# Side-chain swaps in an antibody Fv against a STAS domain-containing protein

The target was a STAS domain-containing protein from Bacilli.

Target sequence: MIKDTAFYTINVNSLKKEVEMEVSGTFTPEKAGAFIEEYTNKVNTINAADFTLRLDCRSLDVVTQQQIPELEKCYALYHESGFKKVVFEIHNNSIVKMQLNRLARKAGLTNVEISEV

Starting Fv, with heavy (H:) and light (L:) chains each numbered sequentially: VH: DVQLQESGPSLVKPSQTLSLTCSVTGDSVGRGIWSWIRKFPGNRLEYMGYVFPFGDTYYNPSLKSRISITRDTSKNQYYLDLNSVTTEDTATYYCANLYKNYWGQGTLVTVSA VL: DIVLTQSPATLSVTPGNSVSLSCRASQSIDNYLHWYQQKSHESPRLLIKAATMLMSGIPSRFSGSGSGTDFTLSINSVETEDFGMYFCQQFRKLPYTFGGGTKLEIK

Folding the sequences together gives this model.
Amino acid sequence: MIKDTAFYTINVNSLKKEVEMEVSGTFTPEKAGAFIEEYTNKVNTINAADFTLRLDCRSLDVVTQQQIPELEKCYALYHESGFKKVVFEIHNNSIVKMQLNRLARKAGLTNVEISEV
Amino acid sequence: DVQLQESGPSLVKPSQTLSLTCSVTGDSVGRGIWSWIRKFPGNRLEYMGYVFPFGDTYYNPSLKSRISITRDTSKNQYYLDLNSVTTEDTATYYCANLYKNYWGQGTLVTVSA
Amino acid sequence: DIVLTQSPATLSVTPGNSVSLSCRASQSIDNYLHWYQQKSHESPRLLIKAATMLMSGIPSRFSGSGSGTDFTLSINSVETEDFGMYFCQQFRKLPYTFGGGTKLEIK
């Protein structure tokens, strides 16, 4: 039996003007659809241009070839949303930082910050 | 300035496939969530489904076996196919991006023998 | 599916008077409700986002209130351009659903 290891949290923090997210694990198509629904619906409760999207990516060691299509979908979704800024929080890892910036440029997402913690 | 414009036949016979095109200018169908909504006679609105980048879709379970939503990024268009139509599919069909608040003008499709 | 019930079905009003339109959900949808206006032969126009957020370019005489299951669209001092159909729409879960509408017409 293949286990669904998908994990995500999406929290709208109106006091900080942030949408705080974490996304990890392996997603089935059903679980990926649930993420898109929850993300879209929650972002529709705010004016995203006033908010920062903050993604906790500290569990990300490397972006694999298998992960690239899914990350491209996410970047497209973030670009659509029109946030003031998108922040990726990673552990100190210059390879991951380069990969995330390359994908952001490919997606046309110009308001990205990679924050190493 | 973003515009959405529906196009396709205004009359379809029962049991045939209803096929519509949404042409988008001013934004890319390669990003975001692009939907079809229809309004029946009597002003009832129904959310039909969406296409998301890379071909992911959602379809209203009421239409699941009959509906297909696809896109062509090179033409900047997305499409509705609704199979096996009946007279109860007569409606005004809208393409929309509800997230960005884009709506087409709507196109009336009549299903009649 | 989440059912949205709008009342009244038709509301006749003299311009200058104020009105309130009701939308009731079959289960809690928190504030995940939009209000649209639709005039004849036009596409829907988003007035109020997330129950209470007035959209840019919408006159301040429009306001929204409520959460959970009971929602109200208020129009203070109705103007002639306000006549038409009004729909609520929930976006709490797919499939998104719409209310049956309220027709606002001149008395």

All structures and binding effects here came from computation, not experiment.

## L:Leu94Tyr

In CDR-L3, L:Leu94 lay against target Glu37 and made a backbone hydrogen bond to it. The tyrosine variant was predicted to bind more tightly and became the parent sequence. Both contacts persisted while some heavy-chain packing rearranged, leaving no clear explanation for the gain.

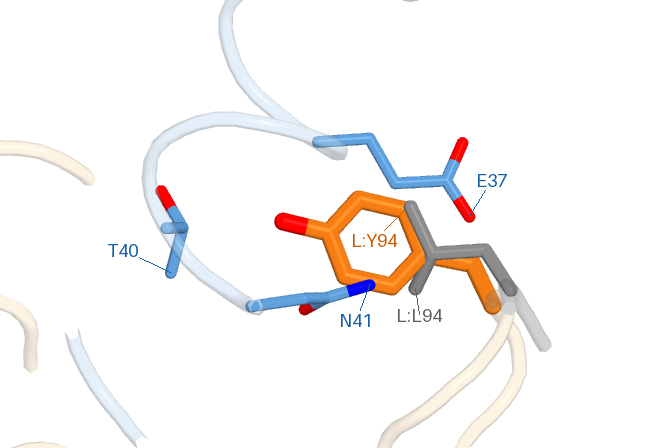
L:Leu94Tyr beside Glu37, Thr40 and Asn41, with the old side chain gray, the new one orange and target residues blue. These views use one predicted model apiece and draw its polar contacts as dashes; the text counts only contacts that most of the models share.

## H:Ile33Tyr, H:Tyr99Trp, L:His34Thr and L:Phe91Val

H:Ile33 touched target Glu80, while H:Tyr99 in CDR-H3 contacted Thr40, Val43, Asn44, Glu80 and Ser81. L:His34 hydrogen-bonded to target Asn44, and L:Phe91 covered Asn41, Asn44 and Thr45.

This variant underperformed badly in silico and was dropped. It could not be placed reliably on the target. Enlarging two side chains while shrinking two others may have spoiled the fit.

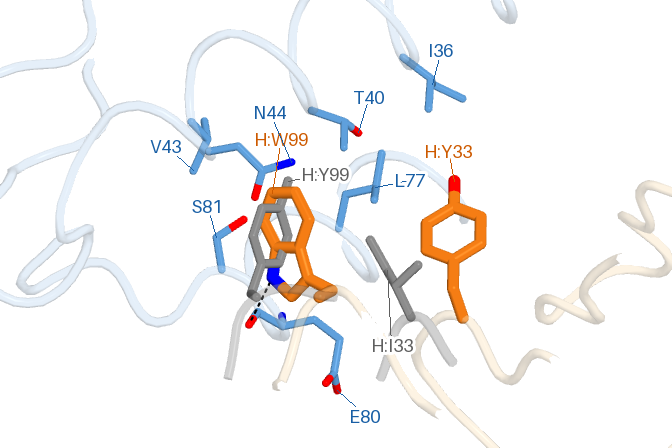
H:Tyr99Trp and H:Ile33Tyr with target Thr40, Asn44 and Glu80.

## H:Pro53Phe, H:Asp56Val and H:Tyr99Phe

In CDR-H2, H:Pro53 touched target Ala76 and Glu80, and H:Asp56 formed a salt bridge with Lys73. H:Tyr99 hydrogen-bonded to the backbone of target Thr40.

Together, the swaps were predicted to improve binding and were kept. In a shifted pose, H:Phe53 met target Lys73, H:Val56 met Pro29, and H:Phe99 retained most of the ring's packing. H:Arg31 gained a salt bridge to target Glu80, and H:Tyr50 a hydrogen bond to Glu37. The new arrangement probably outweighed the lost polar bonds, though no single swap could be credited.

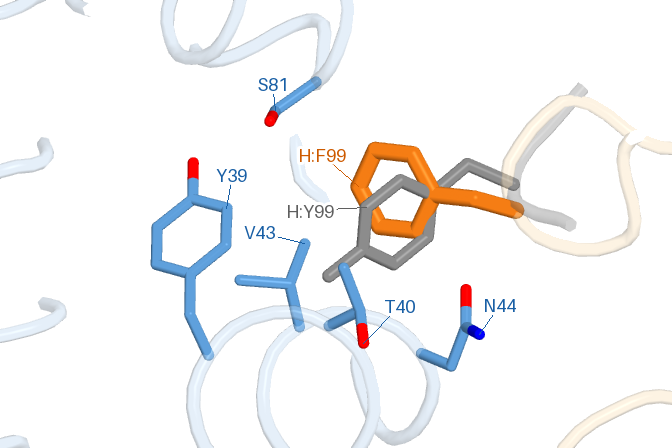
H:Tyr99Phe near target Thr40, Val43, Asn44 and Ser81, with the old binder laid onto the new pose.

## H:Phe52Met, H:Phe53Leu, H:Phe54Lys and L:Lys49Leu

The three CDR-H2 phenylalanines together covered target Ile36, Glu70 and Lys73. Framework residue L:Lys49 touched target Asn44 and hydrogen-bonded to the Ile46 backbone.

The variant was predicted to bind far more weakly, so the parent sequence stood. No dependable pose emerged, but leucine could not supply the lysine's side-chain hydrogen bond, and H:Lys54 may have repelled target Lys73.

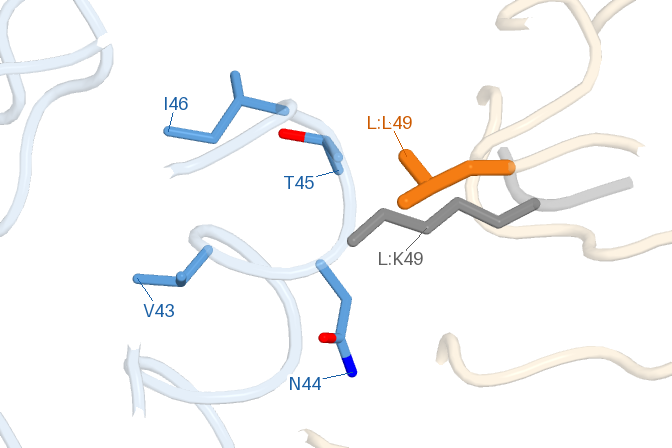
L:Lys49Leu beside target Val43 through Ile46.

## H:Asp27Arg, H:Phe52Leu, H:Phe99His and L:Lys49His

H:Asp27 sat near the like-charged target Glu80, and H:Phe52 touched Ile36. H:Phe99 nestled among target Thr40, Val43, Asn44 and Ser81, while L:Lys49 bonded to the Ile46 backbone.

These swaps were predicted to impair binding and were discarded. H:Arg27 paired with target Glu80, H:Leu52 still touched Ile36, and both histidines hydrogen-bonded to Asn44. However, the histidines gave up contacts with target Val43, Ser81 and Ile46, which may have cost more than the new bonds returned.

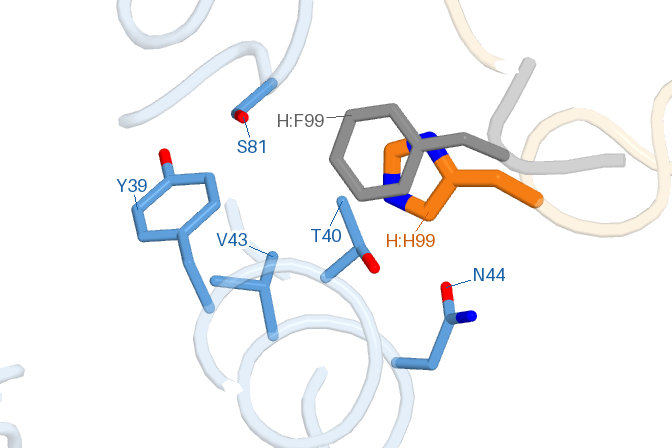
H:Phe99His with target Thr40, Val43, Asn44 and Ser81.

## H:Arg31Phe

In CDR-H1, H:Arg31 touched target Ala76 and formed a salt bridge with Glu80. Phenylalanine underperformed in silico, so arginine stayed. The ring still reached target Ala76 but could not pair with a carboxylate, suggesting that the charge mattered.

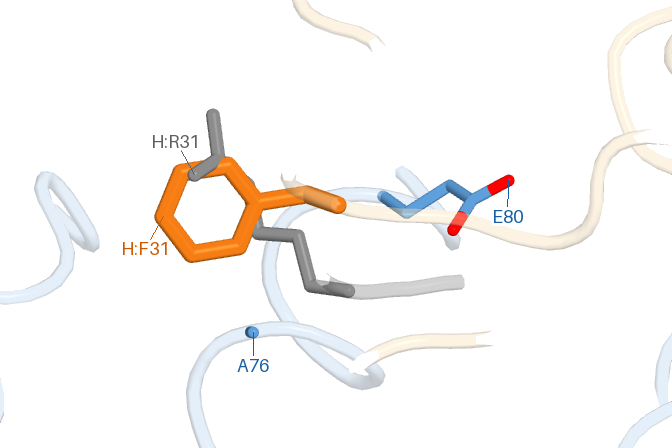
H:Arg31Phe beside target Ala76 and Glu80.

## L:Asp30Glu

L:Asp30 in CDR-L1 had no lasting contact with the target. Predicted binding was essentially unchanged, and the parent sequence was retained. Glutamate carried the same charge and likewise found no steady partner, which probably explained the indifference.

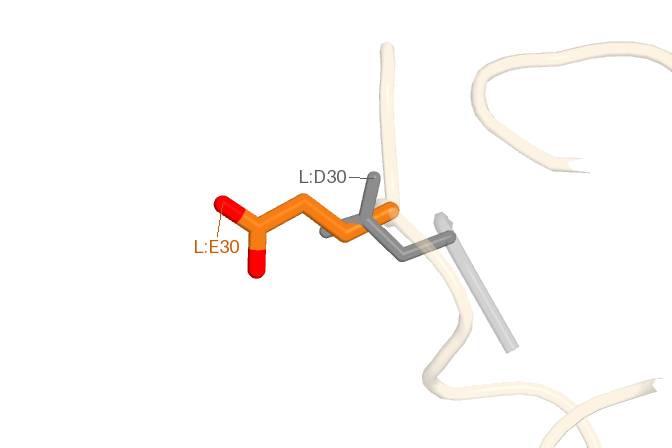
L:Asp30Glu, with no target residue close enough to draw.

## L:Tyr32Thr

L:Tyr32, also in CDR-L1, rested on target Asn41 and Thr45, one helical turn apart. The swap was predicted to impair binding severely and was rejected. Threonine only grazed target Thr45, apparently being too short to cover the surface that the ring had spanned.

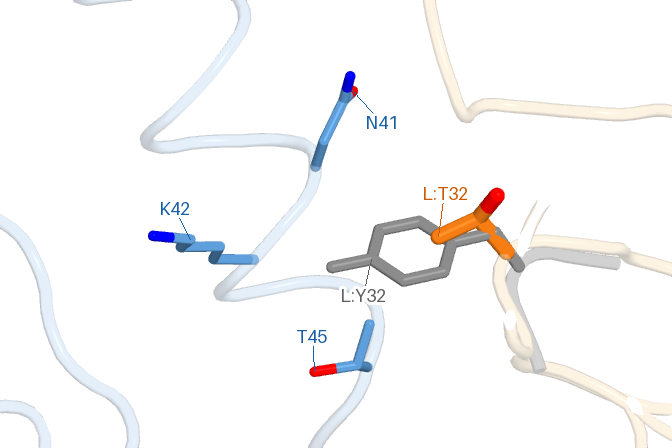
L:Tyr32Thr with target Asn41, Lys42 and Thr45.

## L:Met53Leu

In CDR-L2, L:Met53 lay against target loop residues Ile46 and Asn47. Leucine performed about equally in silico and was not adopted. It touched only Ile46, suggesting that this nonpolar contact sufficed.

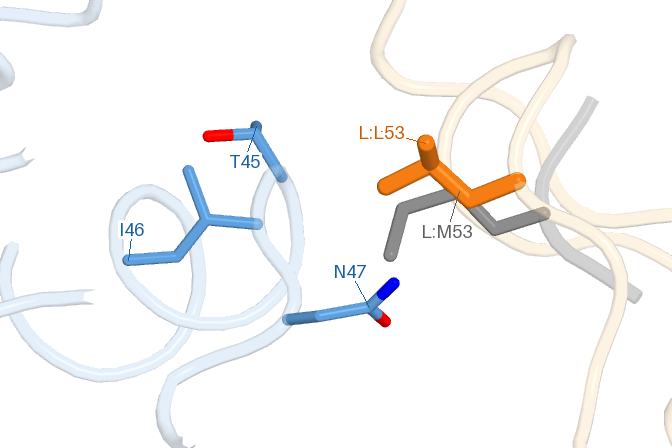
L:Met53Leu beside target Thr45, Ile46 and Asn47.

## H:Gly32Ile, H:Phe52Ala, H:Phe53Ile and L:Asp30Glu

H:Gly32 in CDR-H1 scarcely reached target Glu80. H:Phe52 touched target Ile36, H:Phe53 touched Lys73, and L:Asp30 had no steady partner.

This variant outperformed the parent sequence in silico and replaced it. H:Ile32 now pressed against target Glu80. H:Ala52 largely let go of target Ile36, but H:Ile53 and H:Phe54 both took it up. The gain plausibly came from this combined heavy-chain repacking, since L:Asp30Glu alone had been neutral.

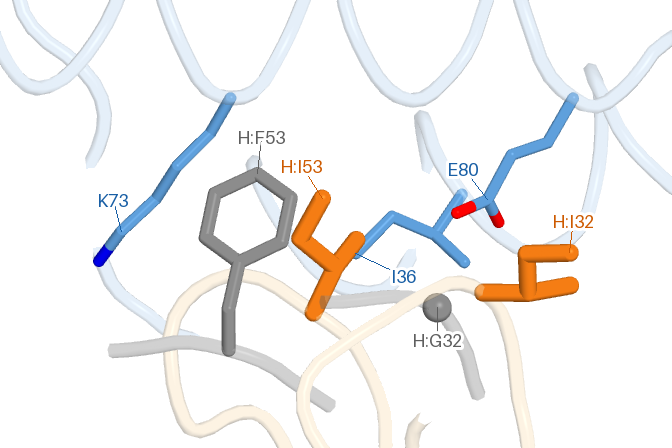
H:Phe53Ile and H:Gly32Ile with target Ile36, Lys73 and Glu80.

## L:Tyr32Phe

L:Tyr32 still spanned target Asn41 and Thr45. The phenylalanine variant was predicted to bind about as tightly, and tyrosine stayed. The new ring kept both contacts and added target Lys42. Taken with the threonine result, this suggested that the ring mattered and the hydroxyl was dispensable.

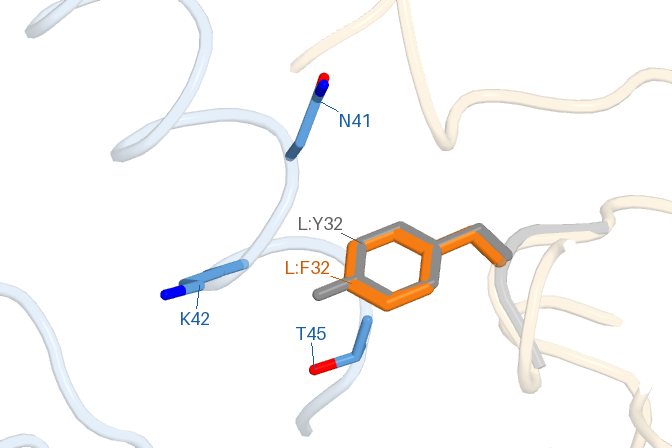
L:Tyr32Phe beside target Asn41, Lys42 and Thr45.

## H:Tyr58Ser, H:Phe99Asn and L:Phe91Leu

H:Tyr58 in CDR-H2 only brushed target Glu37. H:Phe99 and L:Phe91 both met target Asn44, and between them also covered Thr40, Asn41, Val43, Thr45 and Ser81.

The variant was predicted to bind much more weakly and was set aside. H:Ser58 remained marginal, H:Asn99 contacted only target Thr40, adding a hydrogen bond there, and H-bonding and packing by L:Leu91 were confined to Asn41. Losing the broad coverage of two central rings was the likely cause.

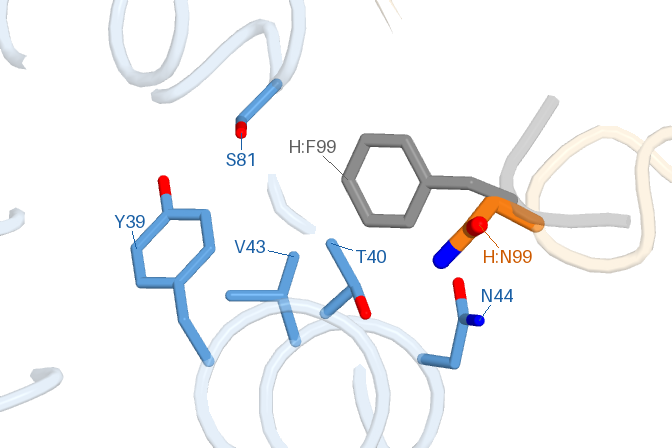
H:Phe99Asn with target Thr40, Val43, Asn44 and Ser81.

## H:Phe99Tyr

H:Phe99 bridged from target Thr40, Val43 and Asn44 to Ser81. Restoring tyrosine left predicted binding about level, so phenylalanine remained. The ring kept the first three contacts and hydrogen-bonded to Ser81, a bond that perhaps only repaid the cost of removing the hydroxyl from water.

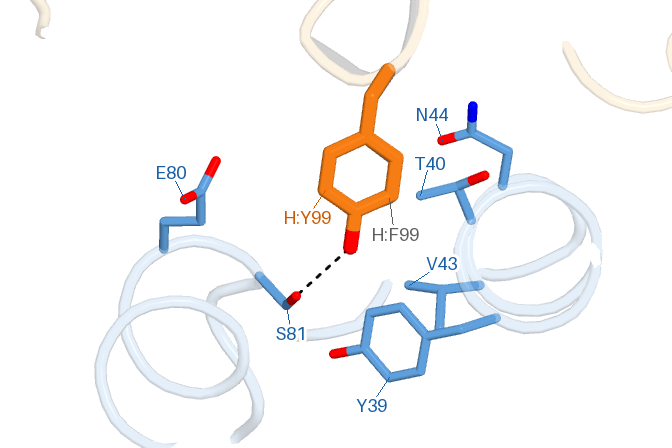
H:Phe99Tyr among target Thr40, Val43, Asn44 and Ser81.

## H:Phe54Arg, H:Leu98Phe, H:Lys100Val and L:Tyr96Phe

H:Phe54 lay against target Ile36, Lys73 and Cys74. In CDR-H3, the H:Leu98 backbone bonded to target Asn44, and H:Lys100 skimmed Glu80. L:Tyr96 in CDR-L3 hydrogen-bonded to target Asn41.

The combination underperformed by a wide margin in silico and was not kept. The pose moved, placing H:Arg54 in a salt bridge with target Glu72 but near the like-charged Lys106. H:Phe98 found new packing, H:Val100 had no steady partner, and the original bonds from H:Leu98 and L:Tyr96 disappeared. Disrupting several anchors at once probably explained the decline.

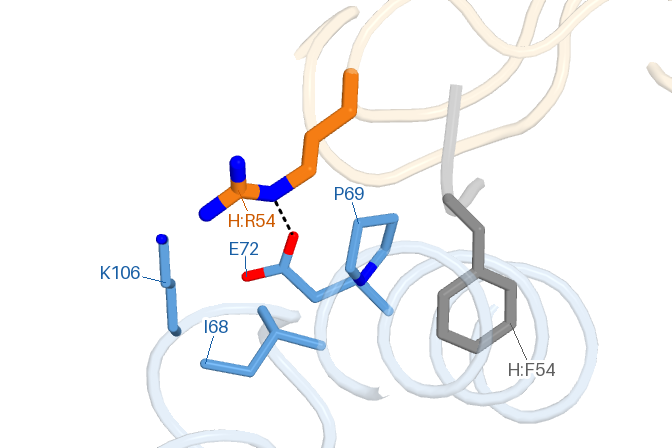
H:Phe54Arg near target Pro69, Glu72 and Lys106, with the old binder laid onto the new pose.

## H:Val56Glu

H:Val56 touched target Ala32 and Gly33. The swap made no appreciable difference in silico, and valine was retained. Glutamate contacted target Gly33 and Ile36 instead, suggesting a position tolerant of varied chemistry.

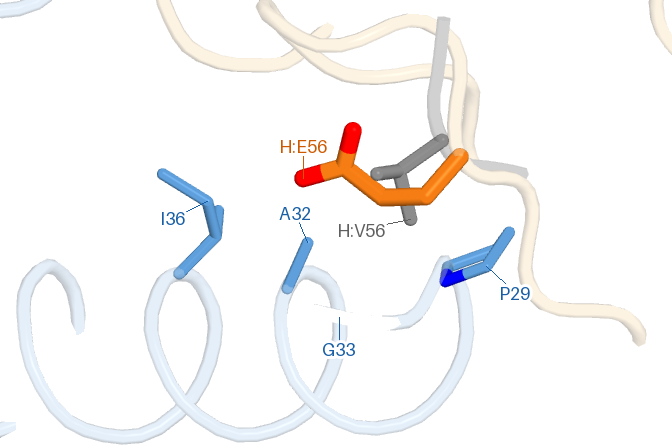
H:Val56Glu with target Pro29, Ala32, Gly33 and Ile36.

## The resulting design

The best design carried H:Gly32Ile, H:Phe52Ala, H:Pro53Ile, H:Asp56Val, H:Tyr99Phe, L:Asp30Glu and L:Leu94Tyr. It was predicted to bind far more tightly than the starting Fv.

Final sequence: VH: DVQLQESGPSLVKPSQTLSLTCSVTGDSVGRIIWSWIRKFPGNRLEYMGYVAIFGVTYYNPSLKSRISITRDTSKNQYYLDLNSVTTEDTATYYCANLFKNYWGQGTLVTVSA VL: DIVLTQSPATLSVTPGNSVSLSCRASQSIENYLHWYQQKSHESPRLLIKAATMLMSGIPSRFSGSGSGTDFTLSINSVETEDFGMYFCQQFRKYPYTFGGGTKLEIK

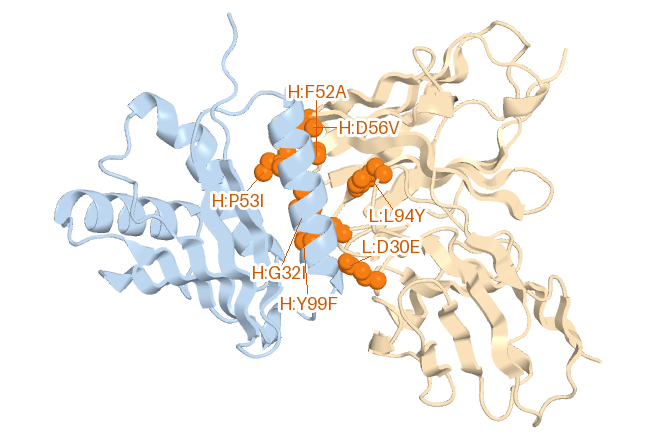
The final complex, with the target pale blue, the binder pale orange and side chains that differ from the start as orange spheres.

## What this target wants from a binder

The predictions favored aromatic coverage of the target helix from Thr40 to Thr45. Either phenylalanine or tyrosine served at L:32 and H:99, alongside L:Phe91. Hydrogen bonds framed this patch, from L:Tyr96 to target Asn41, L:Lys49 to the Ile46 backbone, and H:Tyr50 to Glu37. Beside that glutamate, tyrosine was preferred to leucine at L:94.

Near target Glu80, the models favored a positive side chain at H:31. They also favored, as a group, nonpolar packing by H:Ile32 against Glu80 and by H:Ile53 and H:Phe54 around target Ile36 and Lys73. L:30, L:53 and H:56 tolerated the single swaps tried.

The clearest changes to avoid were shrinking the L:32 ring to threonine and removing the H:31 charge. Combinations that traded broad ring contacts for new polar bonds also fared worse in the predictions.